Target, an HTH cro/C1-type domain-containing protein: MDGQELRRIRKKLDYNLRDFAEKVGISRAQLSKYEREVTGLSEERVNQIKQKIGLALVSECELHVHFDYL

Starting binder, a 123-residue nanobody (VHH): QVQLVETGGGLVQAGGSLRLSCAASGSTSNILIMGWFRQAPGKEREFVATIFLLIDLIYYADSVKGRFTISRDNGKNMVYLQMHSLKPEDTAIYYCAALSLDKGGGRRYTDYWGQGTQVTVSS

In silico complex, binder last:
Amino acid sequence: MDGQELRRIRKKLDYNLRDFAEKVGISRAQLSKYEREVTGLSEERVNQIKQKIGLALVSECELHVHFDYL
Amino acid sequence: QVQLVETGGGLVQAGGSLRLSCAASGSTSNILIMGWFRQAPGKEREFVATIFLLIDLIYYADSVKGRFTISRDNGKNMVYLQMHSLKPEDTAIYYCAALSLDKGGGRRYTDYWGQGTQVTVSS
């Protein structure tokens, strides 16, 4: 996952920079740098962001049948 | 609206393999999660596997780990369940499911279900 893909994911999830940065636990400035490819994304950072996205989607979906036991 | 159609079910001997396919059609650009559930006669529907399409995050039920693999096409319109080392207890109707995000007027999530495909594993 590179910065362009990260921006695409954010827009697909209908988040602005501020809200997405909060959901994935980084500053808005750092998120902007990643998305513009000013700074690279390490594998560790990518995995952390993916986990946060997964948690955010589960929490926003509230009581969908297919997630009764996460 | 999203429609899901499962294919690939059938009769197989224990130890055999099957590959299920799920084709999504309609307003598919907002599908975030696709997955497989199953229901055996007299039992409640149970989770099998899911894939979070935007990040390729995959979860399996413990009962199928190491035997089943979920995957998808690049276009995210097709999701597959490759099943190996099938057991009689895997006999069930297998359902494809999808979670969609509606962007209009706020963030709204909708789930969709297929009609199901029968998998029968003979002893």

The site combined two helical stretches of the target, around I9–L13 and K50–C61, with the loop residues that follow each. It offered hydrophobic side chains such as L13, L57, V58 and F67, bordered by the charged K12, D14 and E60. All three nanobody CDR loops took part.

The structures and binding effects described here were predicted from modelled interfaces, and none was measured. Residues are numbered sequentially along each chain rather than by an antibody scheme, and every edit was to the binder.

## Round 1: L54F

Binder L54, in CDR2, lay against target I9, K12 and L13. With L54F, predicted binding persisted essentially unchanged, and the starting design was retained. The ring kept target I9 and L13 and exchanged K12 for L57, while binder I55 reached target I9. One hydrophobic side chain apparently substituted for another.

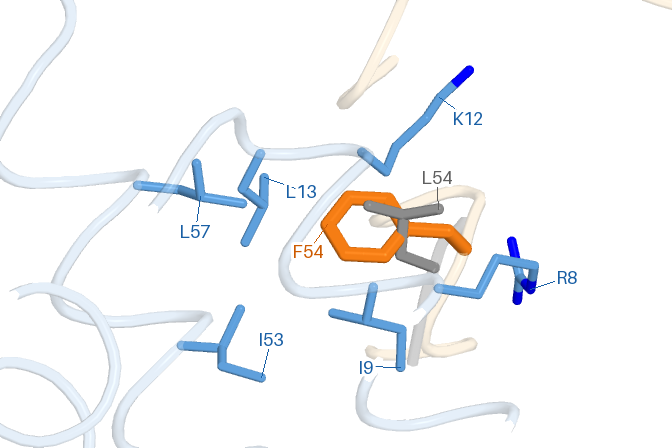
L54F near target I9, K12, L13 and L57, with the old side chain gray, the new one orange and target residues blue. The close-ups each come from a single predicted structure, whose polar contacts are dashed; the text counts only contacts that most of the models share.

## Round 2: L32W+Y109D

Binder L32 (CDR1) touched target L13 and L57, and Y109 (CDR3) touched target L57 and E60. In the presence of L32W+Y109D, predicted binding appeared diminished, and the pair was dropped. No reliable pose emerged. Tryptophan may have crowded the leucines, or aspartate may have repelled target E60.

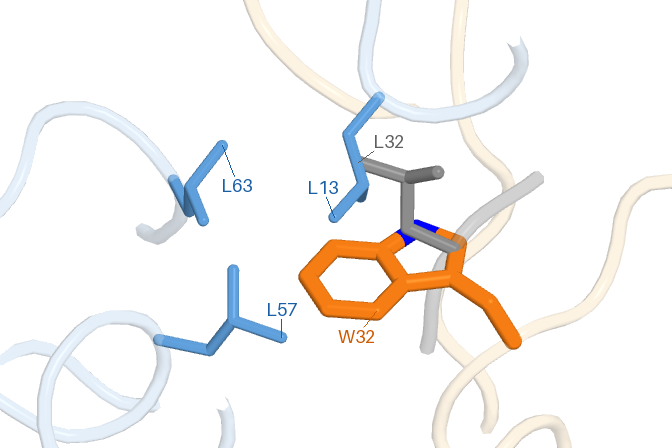
L32W beside target L13, L57 and L63.

## Round 3: I55K+Y109H

Binder I55 (CDR2) rested on target K50 and I53, and Y109 on target L57 and E60. The I55K+Y109H variant was expected to bind more weakly than the best design so far and was discarded. Its placement was uncertain. Lysine near target K50 could have been repulsive, and histidine offered less nonpolar surface than tyrosine, but neither effect was isolated.

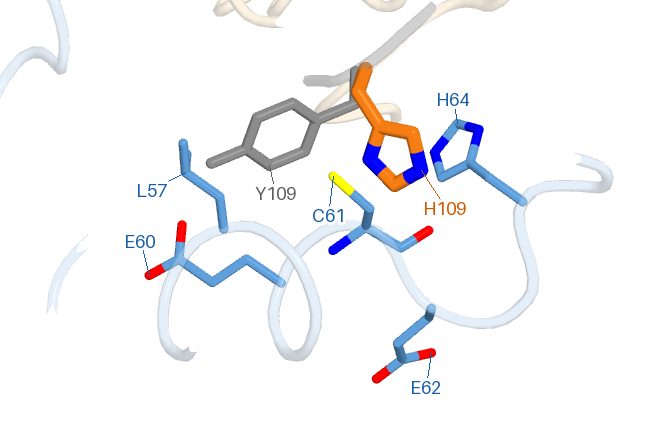
Y109H, overlaid on the earlier design's pose, near target L57, E60 and C61.

## Round 4: L54G+I55Y

Binder L54 and I55 together covered target I9, K12, L13, K50 and I53. With L54G+I55Y, predicted binding deteriorated, so neither edit was kept. The complex could not be modelled with confidence. Glycine removed a hydrophobic side chain and tyrosine added bulk next door, either of which might have unsettled CDR2.

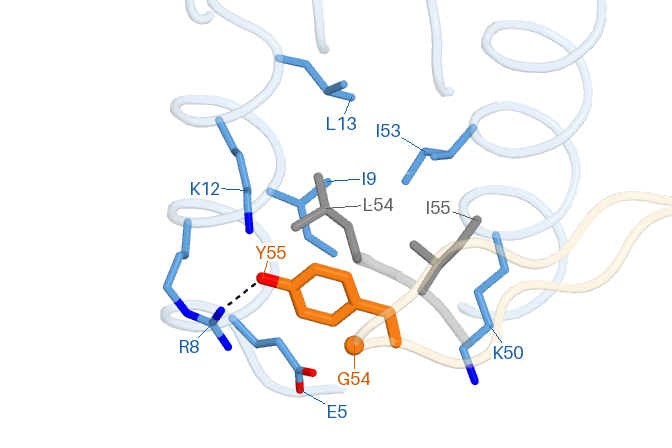
L54G+I55Y facing target I9, K12, L13, K50 and I53.

## Round 5: F52L

Binder F52 (CDR2) spanned target G54, L57, V58 and F67. In the presence of F52L, modelled binding appeared unaffected, and the edit was not adopted. Leucine reached only target G54 and L57, suggesting that the ring's wider coverage was dispensable.

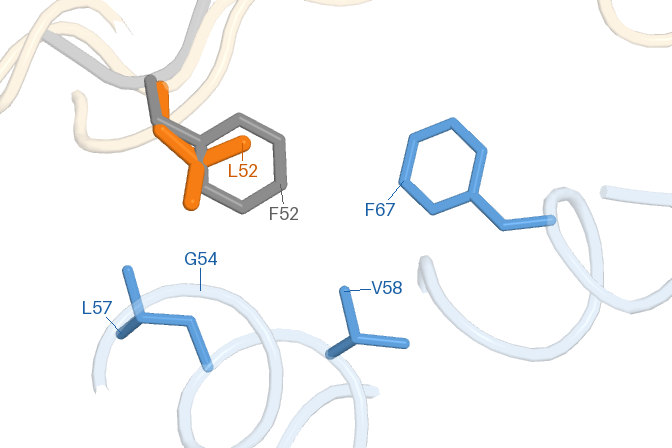
F52L with target G54, L57, V58 and F67.

## Round 6: L54M+R107W

Binder L54 contacted target I9, K12 and L13. R107 (CDR3) hydrogen-bonded to the backbone of target L13 and D14 and lay against Y15. The L54M+R107W variant was predicted to bind more weakly than the best design so far and was set aside. No dependable pose was found. Since position 54 had tolerated phenylalanine, losing arginine's hydrogen bonds was the likelier cause, although this was not tested separately.

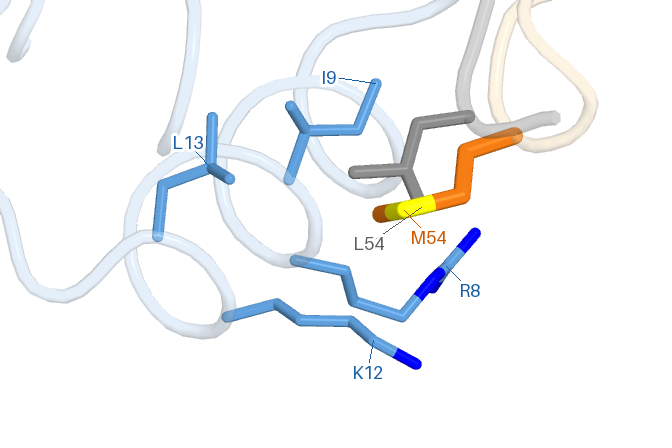
L54M next to target R8, I9, K12 and L13.

## Round 7: Y109D

Binder Y109, which lay on target L57 and E60, was now edited alone. With Y109D, computed binding deteriorated, and tyrosine stayed. The pose was again unresolved. Aspartate probably sacrificed ring packing while placing negative charge near target E60. This edit could account for round 2, leaving the effect of L32W unknown.

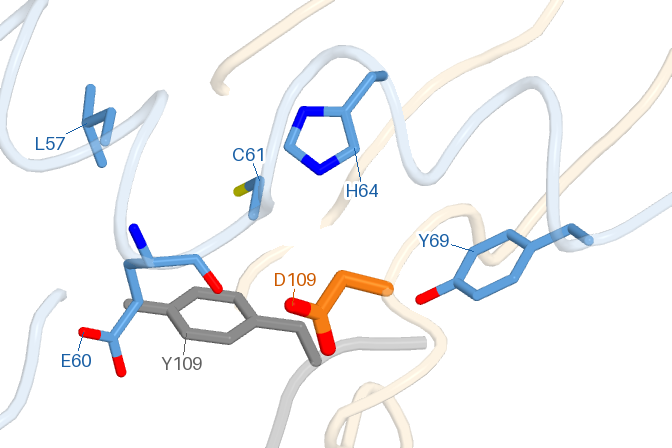
Y109D near target L57, E60 and C61.

## Round 8: G106S+Y109F

In CDR3, binder G106 had no consistent target contact, whereas Y109 touched target L57 and E60. In the presence of G106S+Y109F, predicted binding appeared unaffected, and the starting design stood. Serine made no lasting contact. Phenylalanine kept both of tyrosine's partners and added target C61, while binder Y59 hydrogen-bonded to target Q51. In this pose, the ring seemed to matter more than its hydroxyl.

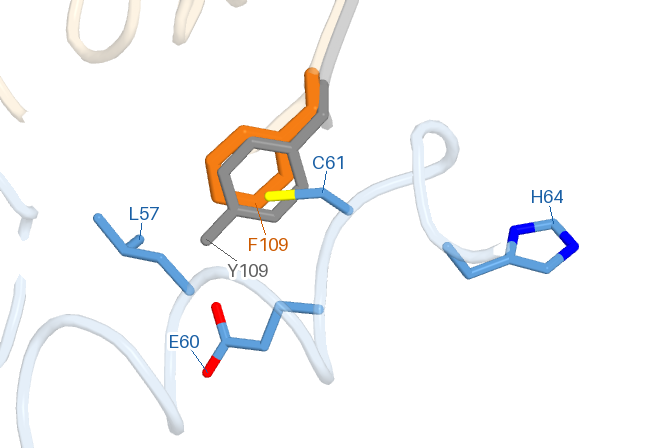
Y109F against target L57, E60 and C61.

## Round 9: F52I+L99F

Binder F52 covered target G54, L57, V58 and F67, and L99 (CDR3) touched target C61. The F52I+L99F variant was expected to bind far more strongly and became the best design so far. The pose shifted: I52 touched only target G54, while F99 reached both C61 and L63. Less bulk in CDR2 and more in CDR3 may have seated the nanobody better. Shrinking position 52 to leucine had been neutral, but neither of these edits was tested alone.

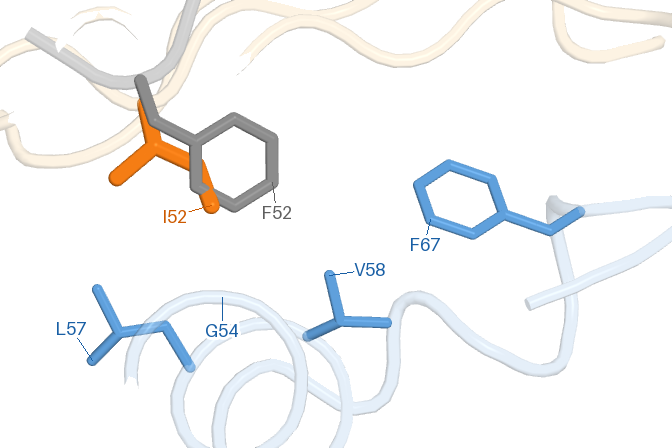
F52I near target G54, L57, V58 and F67.

## Round 10: L32M

In the shifted pose, binder L32 touched only target L13. With L32M, predicted binding improved, and the edit was carried forward. Methionine contacted target K12 as well as L13, and binder Y59 settled against target G54 and V58. The longer, flexible side chain probably reached the nonpolar stem of the lysine without giving up the leucine.

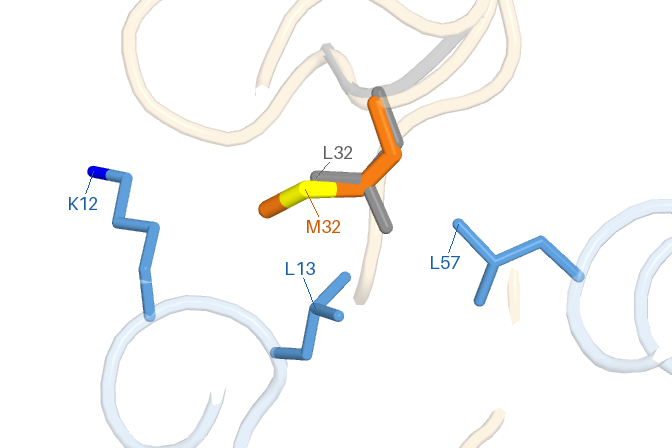
L32M beside target K12, L13 and L57.

## Round 11: T50V+Y59G

In CDR2, binder T50 had no persistent contact, and Y59 lay on target G54 and V58. In the presence of T50V+Y59G, modelled binding appeared enhanced, and both edits were kept. V50 met target V65, while G59 only grazed V65, H66 and F67. Binder I52 moved from target G54 to F67, binder I33 gained target V58, and framework residue F37 gained target L63. Removing the tyrosine may have let the target loop approach a more hydrophobic surface, though the two contributions were not separated.

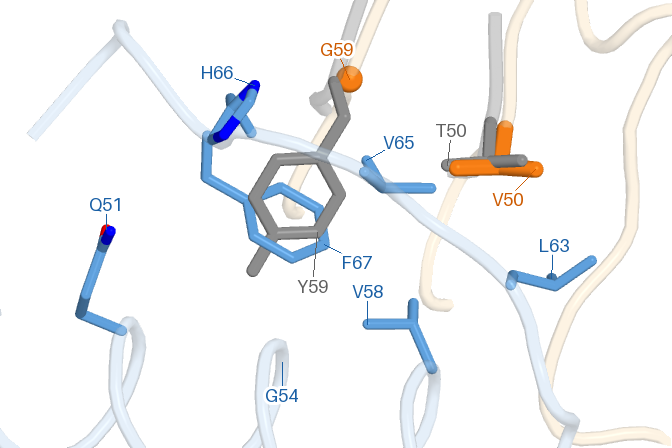
T50V+Y59G with target G54, V58, V65, H66 and F67.

## Round 12: S29T+N30A

In CDR1, binder S29 formed a backbone hydrogen bond with target K12, which N30 only brushed. The S29T+N30A variant was predicted to bind on par with the best design so far and was not adopted. Neither new residue held a contact, and binder K103 lost its hydrogen bond to the target K12 backbone and its contact with D14. These peripheral interactions apparently contributed little.

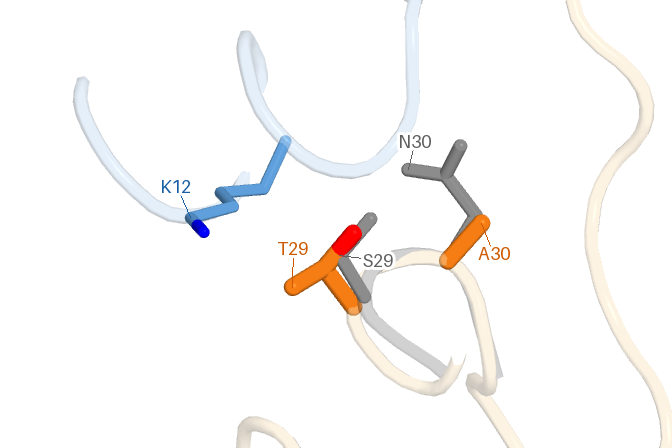
S29T+N30A near target K12.

## Round 13: L57A+L101Y

Binder L57 (CDR2) rested on target F67 and L70, and L101 (CDR3) on target L13. With L57A+L101Y, predicted binding deteriorated sharply, and both leucines were retained. Alanine kept only target F67, and tyrosine scarcely reached L13 and E60. Binder I52 regained target G54, but binder I33 lost target V58 and K103 lost its bond to the target K12 backbone. Poorer hydrophobic packing at either edited position could explain the decline.

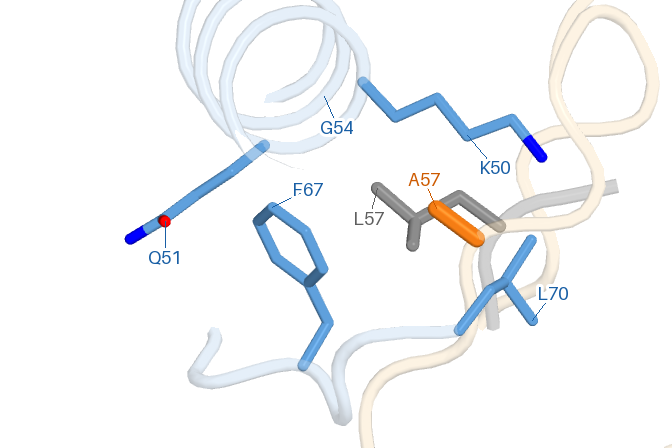
L57A near target F67 and L70.

## Round 14: G105E

Binder G105 (CDR3) made only slight contact with target D14. In the presence of G105E, computed binding appeared unaffected, and glycine was kept. Glutamate found no stable partner, and binder K103 came close to the like-charged target K12. The new side chain probably remained exposed to solvent.

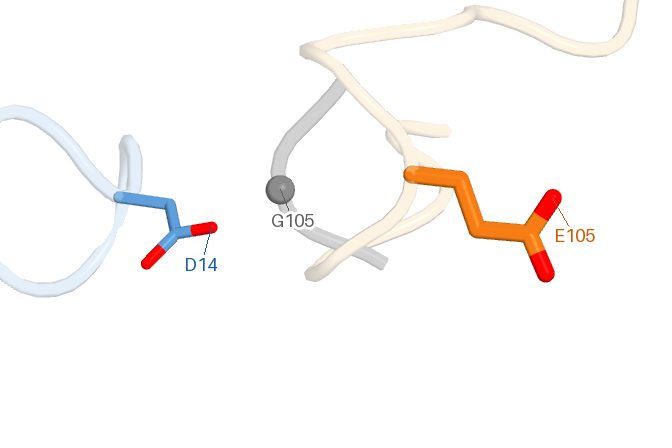
G105E near target D14.

## Round 15: Y109R

Binder Y109 now hydrogen-bonded to target E60 and lay against E60 and C61. The Y109R variant was expected to bind far more weakly than the best design so far and was rejected. Arginine formed a salt bridge with target E62 and a hydrogen bond to the C61 backbone. However, binder L101 slid from target L13 to E60 and C61, binder M32 lost target K12, and F37 lost target L63. The new polar contacts apparently could not offset the missing ring and disturbed packing.

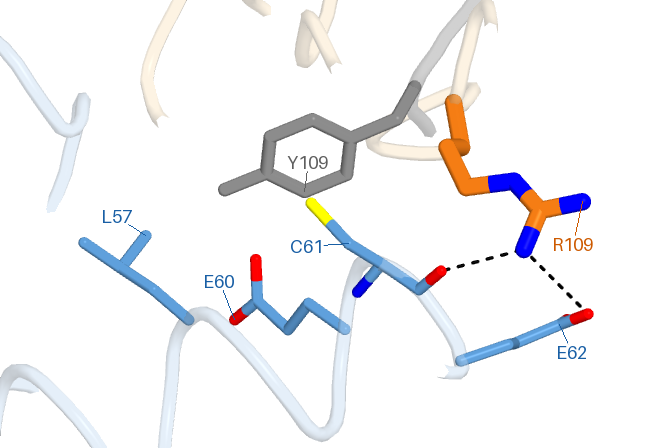
Y109R beside target E60, C61 and E62.

## Round 16: I55V+Y109N

Binder I55 touched target K50 and I53, and Y109 engaged target E60 and C61. With I55V+Y109N, predicted binding deteriorated sharply, and the pair was discarded. Valine kept both partners, while asparagine bonded to the target E60 backbone and touched C61. Some contacts formed elsewhere, but binder M32, F37 and V50 lost target K12, L63 and V65, respectively. Given rounds 7 and 15, loss of the ring was the more plausible cause, although I55V may have contributed.

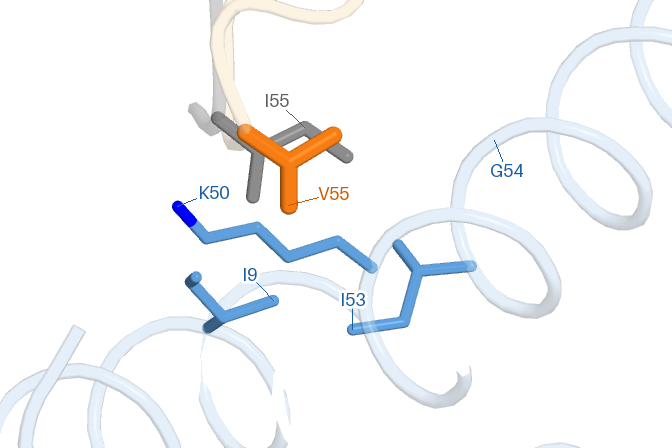
I55V against target K50 and I53.

## Round 17: G59V

Binder G59 lightly touched target V65, H66 and F67. In the presence of G59V, modelled binding appeared diminished, and glycine remained. Valine contacted target F67, but binder I52 moved from that ring back to target G54, and binder V50 lost target V65. As tyrosine may have done earlier, the side chain probably obstructed the target loop's approach.

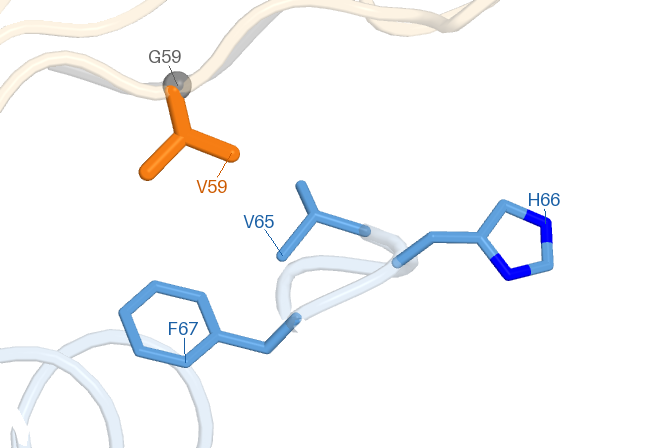
G59V with target V65, H66 and F67.

## What the predictions favor

The best design came from round 11 and carried L32M+T50V+F52I+Y59G+L99F. It had a confidently modelled interface and was predicted to bind far better than the starting design.

Final sequence: QVQLVETGGGLVQAGGSLRLSCAASGSTSNIMIMGWFRQAPGKEREFVAVIILLIDLIGYADSVKGRFTISRDNGKNMVYLQMHSLKPEDTAIYYCAAFSLDKGGGRRYTDYWGQGTQVTVSS

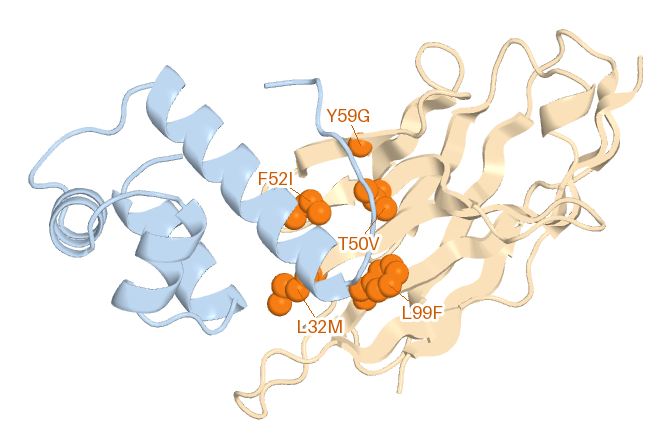
The final complex, with the target pale blue, the binder pale orange and side chains differing from the start shown as orange spheres.

The predictions favored broad hydrophobic coverage of this target. Around target K12 and L13, that meant methionine at binder position 32 and leucines at 54 and 101, with I55 covering target K50 and I53. Along the target stretch from C61 to L70, it meant phenylalanine at binder position 99 and aliphatic side chains at 50, 52 and 57, supported by framework F37 and F47. Glycine at binder position 59 appeared to leave this loop room. Several of these preferences rested on paired edits or on contacts alone.

The most consistent preference was for a six-membered aromatic ring at binder position 109, beside target E60 and C61: tyrosine, or phenylalanine in the earlier pose. Binder R107 complemented it with hydrogen bonds to target L13 and Y15 and a salt bridge to E60, while binder K65 paired with target D68. Binder positions 29, 30, 105 and 106 tolerated the edits tried without predicted gain. The predictions argued against charged or small polar residues at 109, added bulk at 59, and new polar contacts made at the expense of hydrophobic packing.